# Side-chain swaps in a minibinder against a Moraxella surface-adhesin protein E-like protein

The target is the surface-adhesin protein E-like domain-containing protein from Moraxella.

Target sequence: MKKLLAVALATVMTQQAMAVNWVWVSENNTGKYYIDLDSIQADTLVNGTPVMTAWTQAEHKQAQGVGGKKYWAAKSFRYYDCHARKFDTEFAAIYDKQGRVVDTANNPATRYSSTNWVRVIPSTPSEAELYTVCAYAN

Starting binder sequence: DDDDDYEVVEEEEFEYNGYTFDLTIERSPDGTRYRVTLIITKGDEVQEQEMEFVRDDDDDDDDDDDDEVLARIKFFVRLFLQNL

Co-folded model of the target and the binder:
Amino acid sequence: MKKLLAVALATVMTQQAMAVNWVWVSENNTGKYYIDLDSIQADTLVNGTPVMTAWTQAEHKQAQGVGGKKYWAAKSFRYYDCHARKFDTEFAAIYDKQGRVVDTANNPATRYSSTNWVRVIPSTPSEAELYTVCAYAN
Amino acid sequence: DDDDDYEVVEEEEFEYNGYTFDLTIERSPDGTRYRVTLIITKGDEVQEQEMEFVRDDDDDDDDDDDDEVLARIKFFVRLFLQNL
Repeated sequence: MKKLLAVALATVMTQQAMAVNWVWVSENNTGKYYIDLDSIQADTLVNGTPVMTAWTQAEHKQAQGVGGKKYWAAKSFRYYDCHARKFDTEFAAIYDKQGRVVDTANNPATRYSSTNWVRVIPSTPSEAELYTVCAYAN
Repeated sequence: DDDDDYEVVEEEEFEYNGYTFDLTIERSPDGTRYRVTLIITKGDEVQEQEMEFVRDDDDDDDDDDDDEVLARIKFFVRLFLQNL
């Protein structure tokens, strides 16, 4: 994939930010979890599997740590296989308490197949996310 | 030619939020794919989760950039744990 194509996709995503609609979907002892309902879209993986995508957000109740960095929020672009009840995260950014980006990461393998995606665990924020996103598949 | 000759490159056991996690990270022979196995135990319940990661071509400098890929993998695993 060409570098120019990646830049064009980022530009398109920034233009679509005006349709943001963060809605609370769940909470656990570490955070509150939100989905941008206006970001929910149907998509198809490279192998042909139909999925849903959405931006999600976590707001943490206490500082979290990863790789020697502290963060208080995360925004993630997630894929949901509604039939298999699995999800995966293609991109995430973590933020400090002032809302500044602390780190980002991507996983290109997400787009190819849902075979090795994470299974939803009952009574967790990921189940609430899947239920919410997959309600829009109809 | 054997598709399961992955090499273990990291193993870790830890506890979080009443769960016990056994994390195993394996790398493909050509170094381009990583398989993550997470065994999650709470009480008598045991679950296994599997994730796959692919090395980015832009990050492929030499053998030592495993540390960057492993950090990226642990980043996503940590985010998964927060959703429990």

Nothing here rests on measurement; all structures and effects on binding are predicted.

## R72G, F75Y and F80Y

In the binder's helix, R72 grazes target A105 and N106, F75 lies against A92, I94 and D103 to A105, and F80 meets V118. Here R72G, F75Y and F80Y are examined together. Predicted binding is greatly diminished, and the starting design remains the current lead.

No reliable bound arrangement emerges. Glycine may loosen the helix, and the added hydroxyls may be costly to bury.

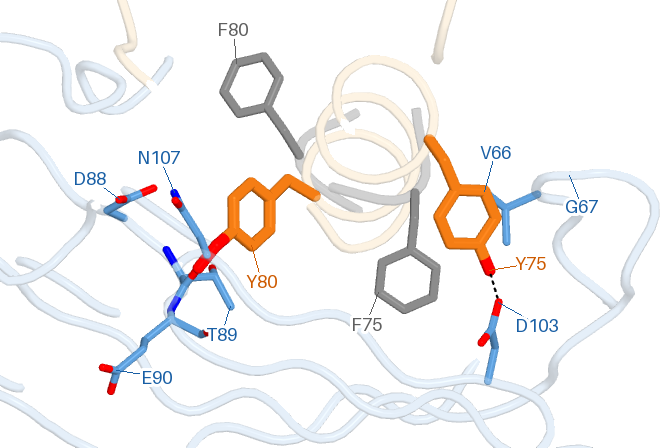
F75Y and F80Y near target V66, T89, D103 and N107, with old side chains gray, new ones orange and target residues blue. Throughout, dashed lines are the polar contacts of just the one model drawn; the text goes by what most predictions agree on, which may be fewer bonds.

## E52Q, R72H and F76N

The backbone of binder E52, in the fourth strand, hydrogen-bonds to target N107. In the helix, R72 makes only light contact, while F76 covers target T89 and A105 to N107. E52Q, R72H and F76N are predicted to render the binder far less potent than the current lead.

The binder cannot be placed with confidence. A small, polar asparagine plausibly fails to cover the strand surface beneath F76, although no swap is isolated.

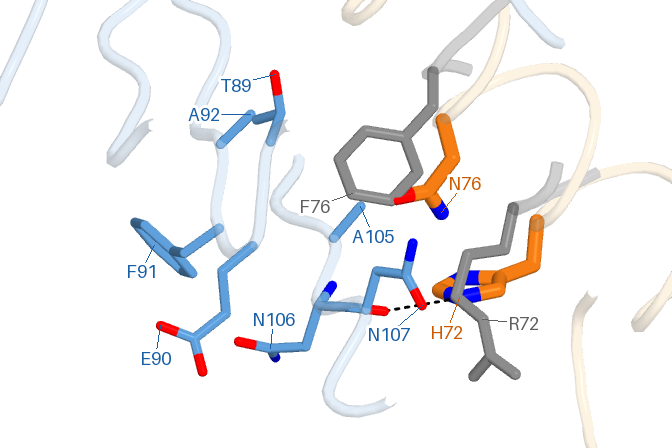
F76N and R72H beside target T89, A105, N106 and N107.

## M51W, E52R and L79M

Binder M51 and E52 rest against target V118 and N116, respectively, and the helix residue L79 touches target Y71. The predicted affinity of the M51W, E52R and L79M variant decreases sharply, so the current lead stays.

The model gives no dependable contacts. Tryptophan may be too bulky beside V118, or the charge reversal may be unwelcome.

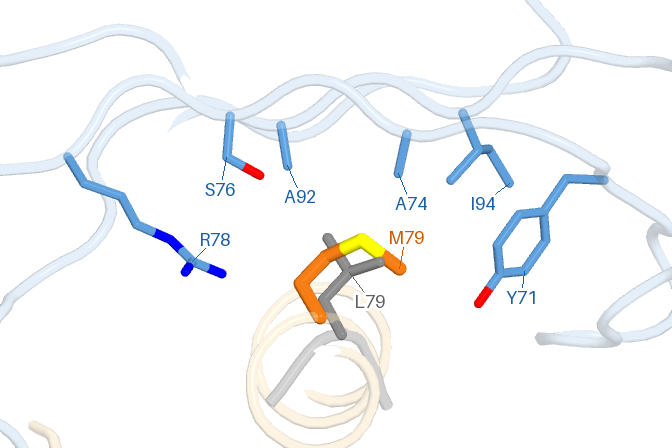
L79M among target Y71, A74, A92 and I94.

## Q49F, F75L and N83E

Binder Q49, in the fourth strand, hydrogen-bonds to the backbone of target R119. In the helix, F75 covers the patch around target I94, and N83 bonds to target E129. Under Q49F, F75L and N83E, interaction is expected to be disfavoured relative to the current lead.

F49 meets V118 and R119 without the hydrogen bond, and L75 reaches only V66 and I94. E83 forms a salt bridge with target R78 but sits close to E129. Charge repulsion and reduced coverage probably outweigh the gains.

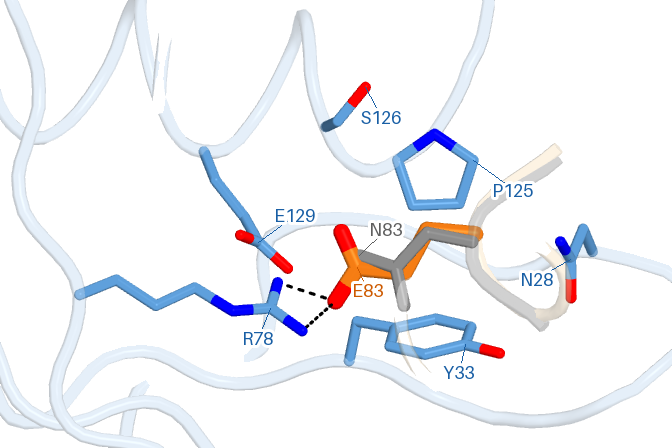
N83E with target Y33, R78, P125 and E129.

## F76L, L79Y and F80M

Along the binder's helix, F76 contacts target T89 and A105 to N107, L79 contacts Y71, and F80 contacts V118. This design examines F76L, L79Y and F80M. Computed binding is much diminished, and none is kept.

The complex is too uncertain to interpret. Removing two rings and adding one between them may spoil the shape of the helix face, even though it stays largely hydrophobic.

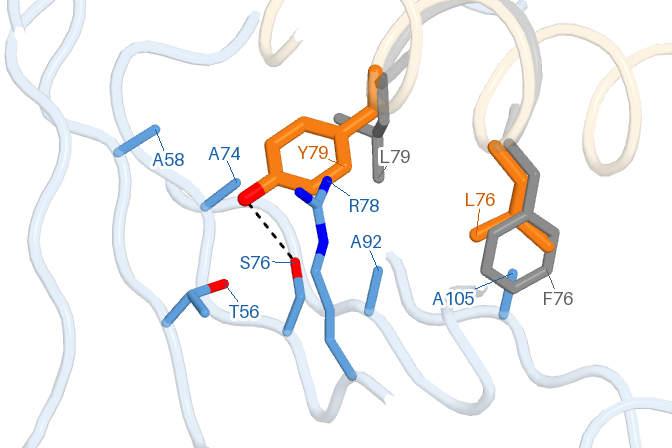
L79Y and F76L near target A74, S76, A92 and A105.

## E52T, F75Y and R78Y

Binder E52 touches target N107 and N116, and F75 occupies the I94 patch. Binder R78 leans on target V66 and bonds to the G65 backbone. In the prediction, E52T, F75Y and R78Y render the binder far less potent than the current lead.

No credible placement results. F75Y recurs in a failing design, suggesting that its site dislikes a hydroxyl, but the companion swaps could also be responsible.

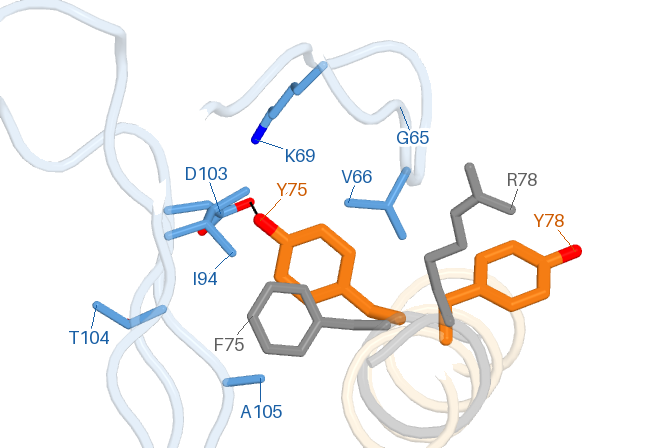
F75Y and R78Y with target G65, V66, I94 and D103.

## E50D, K74R and L79N

Binder E50, on the fourth strand, skims target N116 to V118. On the helix, K74 brushes target V66 and L79 rests on Y71. With E50D, K74R and L79N, modelled affinity falls far below that of the current lead.

The binding geometry is unresolved. Since the first two swaps are conservative and peripheral, lost hydrophobicity at position 79 is the likeliest cause.

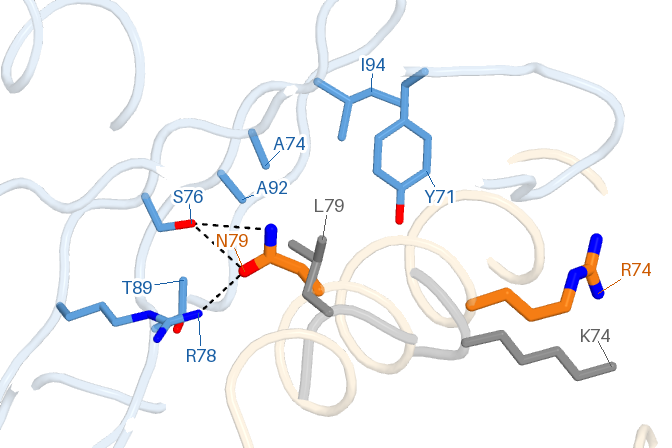
L79N and K74R shown with target Y71, A74, A92 and I94.

## Q47F, Q49E and Q82E

The binder's strand residue Q47 lightly touches target I121, and Q49 bonds to R119. Near the helix end, Q82 contacts target H60 and Q64 while its backbone bonds to N28, T30 and Y33. Under Q47F, Q49E and Q82E, interaction is predicted to be strongly disfavoured, leaving the current lead unchanged.

There are no trustworthy contacts to explain this. Partly burying new carboxylates may be expensive.

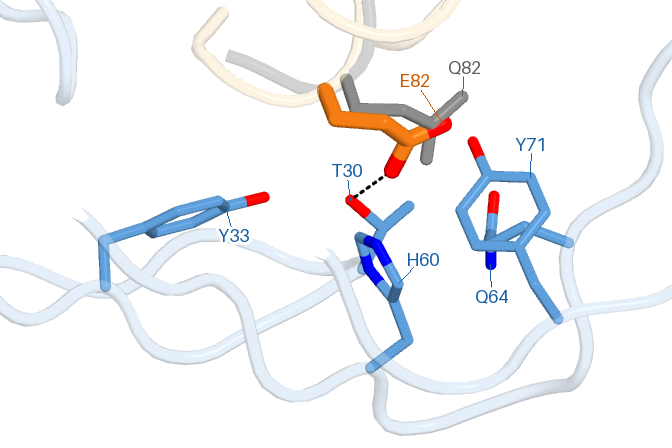
Q82E beside target Y33, H60 and Q64.

## E52I, R78Q and Q82E

Binder E52 contacts target N107 and N116, binder R78 contacts G65 and V66, and Q82 lies against H60 and Q64. Here E52I, R78Q and Q82E are examined. Predicted binding is essentially unaffected, and the current lead is retained.

I52 still touches N116, Q78 lies against V66 and hydrogen-bonds to Y71, and E82 bonds to H60. Bonds to N107, G65, T30 and Q64 disappear, so gains and losses may cancel. Q82E alone now seems an unlikely cause of the preceding result.

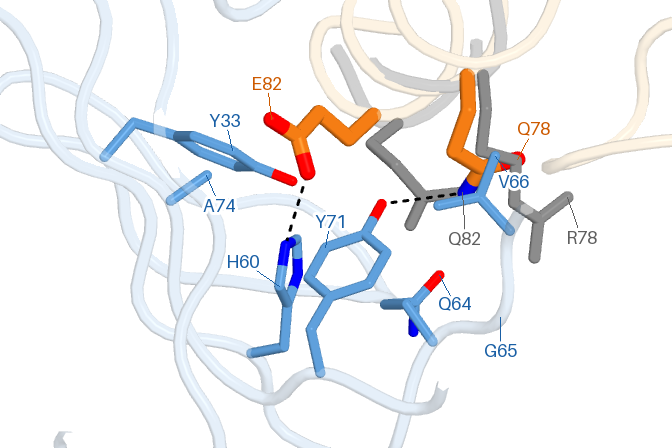
Q82E and R78Q among target H60, Q64, V66 and Y71.

## I40R, E48K and F75H

Binder I40, in the third strand, grazes target I121, the E48 backbone bonds to target R119, and F75 covers the I94 patch. I40R, E48K and F75H are expected to make the binder much less potent than the current lead.

The model settles on no clear complex. Histidine may be too polar for the patch, and arginine may be poorly suited to the neighbourhood of I121.

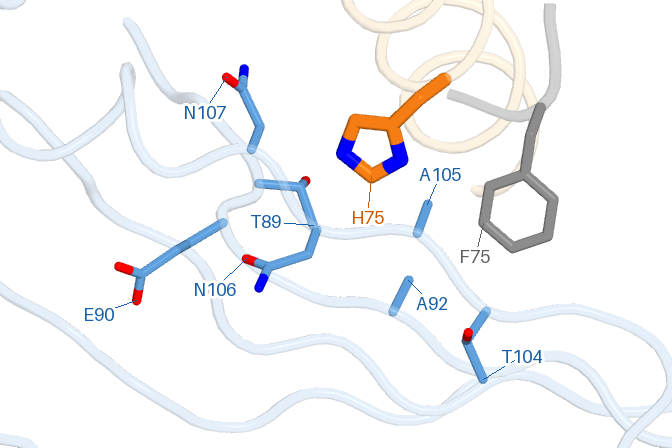
F75H near target A92, T104 and A105.

## N17H, L79Y and L84Y

The binder's loop residue N17 hydrogen-bonds to target N29, L79 touches Y71, and the terminal L84 skims N28, I121, T124 and P125. Computed affinity decreases steeply for the N17H, L79Y and L84Y variant, which is set aside.

Its placement is unreliable. L79Y again accompanies a large loss, perhaps through crowding, though its own effect is not separated.

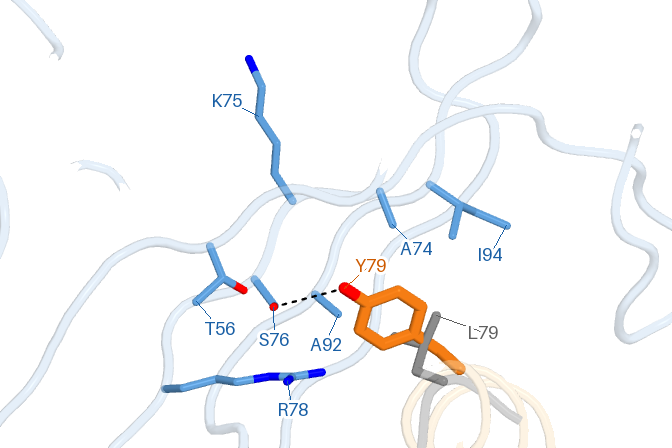
L79Y with target A74, S76, A92 and I94.

## Q49E, F76L and R78Q

Binder Q49 bonds to target R119, F76 spans T89 and A105 to N107, and binder R78 meets G65 and V66. Under Q49E, F76L and R78Q, modelled interaction is heavily disfavoured relative to the current lead.

No convincing complex forms. R78Q has appeared in a neutral design, whereas Q49E and F76L have each appeared in a failing one, so suspicion falls on those two.

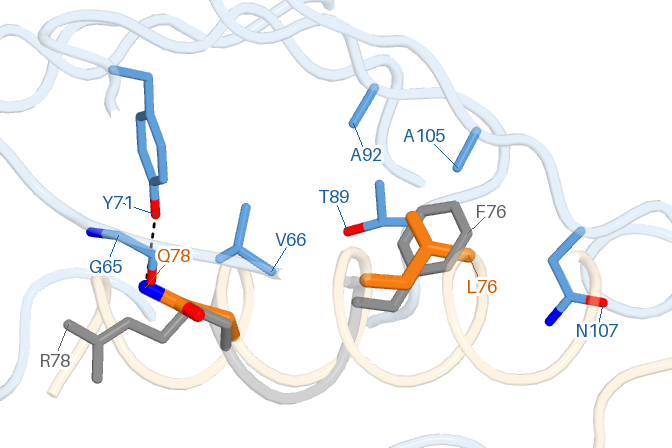
F76L and R78Q near target V66, Y71, T89 and A105.

## F21V, Q47Y and R78Q

Binder F21, in the second strand, has no lasting target contact, Q47 just reaches target I121, and binder R78 meets G65 and V66. This design examines F21V, Q47Y and R78Q. Predicted binding is greatly enhanced, and all three swaps pass into the current lead.

Y47 lies against target I121 and P122, and binder I40 also settles onto I121. Q78 touches V66 and hydrogen-bonds to Y71. Binder L79 leaves Y71 for A92, its backbone bonding to target R78. An aromatic ring suits the nonpolar loop residues and plausibly contributes, but Q78 or an indirect effect of V21, which stays clear of the target, may share the credit.

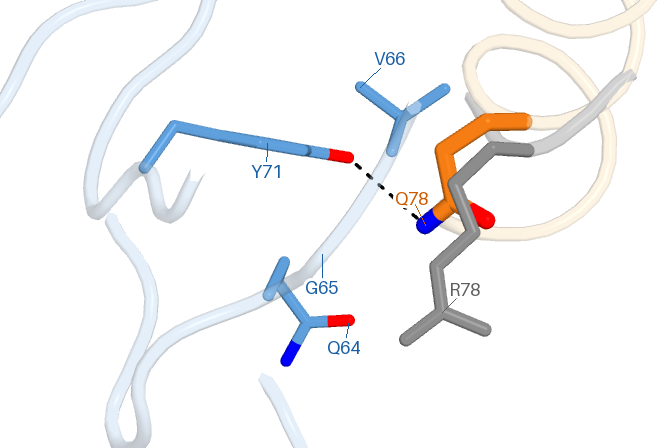
R78Q beside target G65, V66 and Y71.

## E52K, F53L and F75M

Binder E52 now hydrogen-bonds to target N116, its strand neighbour F53 grazes N107, and F75 still covers the I94 patch. E52K, F53L and F75M are predicted to leave the binder far less potent than the current lead.

Neither K52 nor L53 holds a target contact. M75 keeps I94, T104 and A105 but loses A92 and D103. The strand appears to lose its grip here, and methionine probably covers the patch less well than a flat ring.

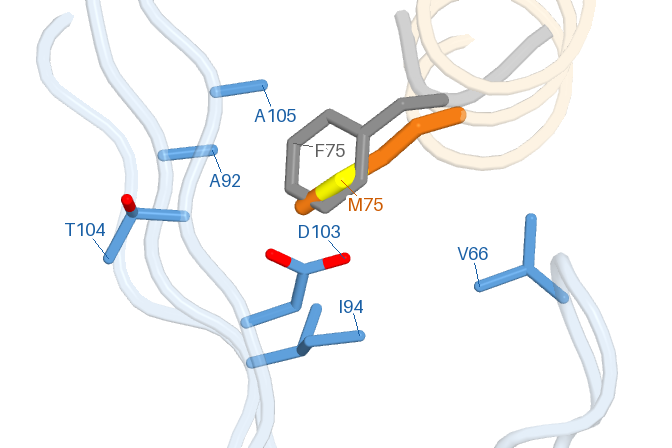
F75M with target A92, I94, D103 and A105.

## Y47V, M51G and F76T

Binder Y47 rests on target I121 and P122, M51 on V118, and F76 on T89 and A105 to N107. The predicted affinity of the Y47V, M51G and F76T variant drops far below that of the current lead.

No bound geometry is dependable. All three swaps shrink contacting side chains, probably removing much buried surface, and glycine may also destabilise the strand.

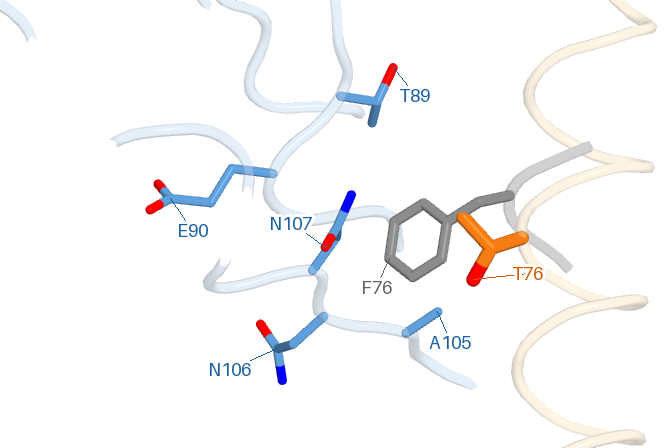
F76T beside target T89, A105 and N107.

## L79F, F80E and N83H

Binder L79 touches target A92, F80 lies against F87 and V118, and N83 bonds to target R78, S126 and E129. Under L79F, F80E and N83H, interaction is expected to be strongly disfavoured, and the current lead stands.

F79 reaches A74, S76, A92 and I94 but loses its backbone bond to target R78. E80 pairs with that arginine and bonds to T89 while leaving V118, and H83 loses the backbone bond to S126. The new contacts do not readily explain the loss; burying a charge and displacing the helix end are possible costs.

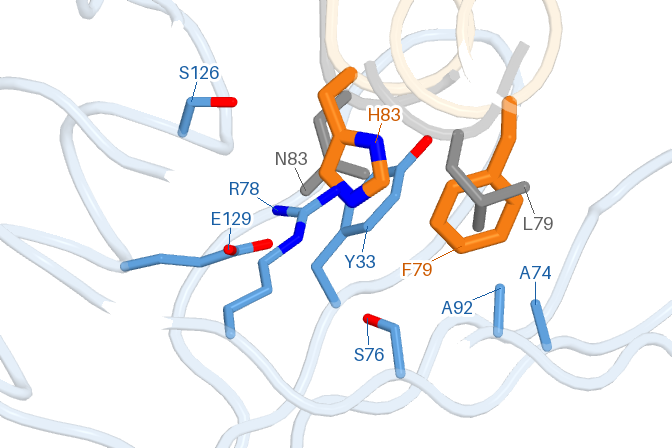
N83H and L79F among target R78, A92, S126 and E129.

## D57V, R72Y and L79M

The binder's loop residue D57 has no persistent target contact, R72 brushes target A105 and N106, and L79 touches A92. Here D57V, R72Y and L79M are examined. Predicted binding is enhanced, and this design becomes the current lead.

Y72 lies along N106 and hydrogen-bonds to its backbone. M79 keeps A92 and the backbone bond to target R78 while extending to I94, and V57 remains off the interface. Both new contacts plausibly help. The earlier failure involving L79M may therefore reflect its companions or the different background.

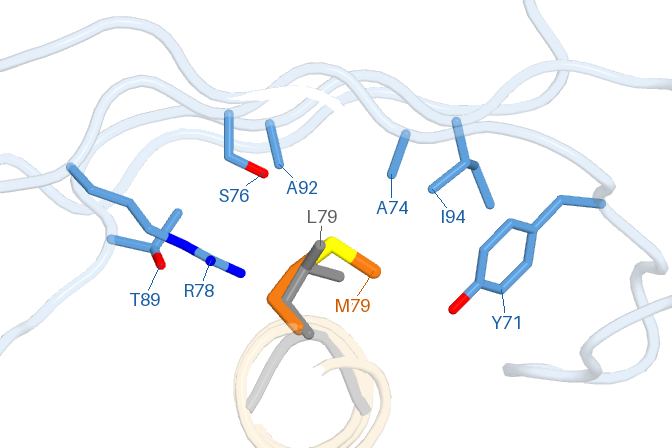
L79M with target R78, A92 and I94.

## F21V, Q47Y, D57V, R72Y, R78Q and L79M combined

The best design overall carries these six swaps. Its interface is modelled with confidence, and it is predicted to bind far better than the start.

Final binder sequence: DDDDDYEVVEEEEFEYNGYTVDLTIERSPDGTRYRVTLIITKGDEVYEQEMEFVRDVDDDDDDDDDDEVLAYIKFFVQMFLQNL

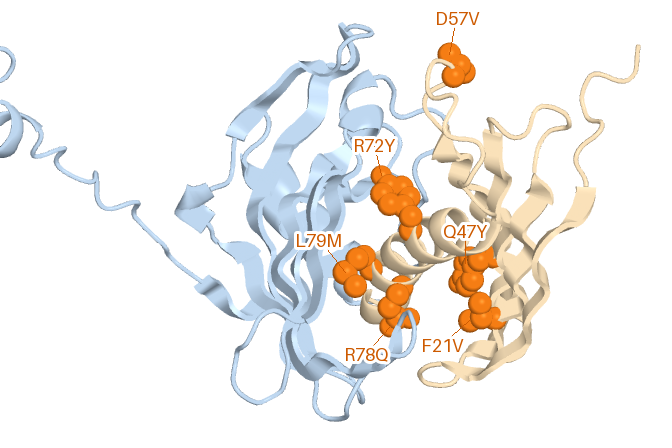
The whole final complex, with the target pale blue, the binder pale orange and side chains that differ from the start as orange spheres.

The predictions favour a binder helix with a broad hydrophobic face against the target's strands. Phenylalanine suits position 75 over target A92 and I94, position 76 over T89 and A105 to N107, and position 80 against F87 and V118. A flexible methionine fits at 79, and tyrosine at 72 reaches target N106. Neutral amides supply hydrogen bonds alongside: binder Q78 to target Y71, Q82 to H60 and Y71, and N83 to target R78 and E129.

On the binder's fourth strand, the predictions favour tyrosine at 47 against target I121 and P122, methionine at 51 against V118, and glutamine at 49 bonding to the R119 backbone. Positions 52 and 82 allow some latitude, as isoleucine and glutamate are tolerated there in one combination.

Because every swap comes with others, individual preferences remain inferences. The patterns to avoid are replacing the phenylalanines at 75, 76 and 80, placing asparagine or an aromatic ring at 79, introducing a positive charge at 52, and adding a negative charge at 49, 80 or 83.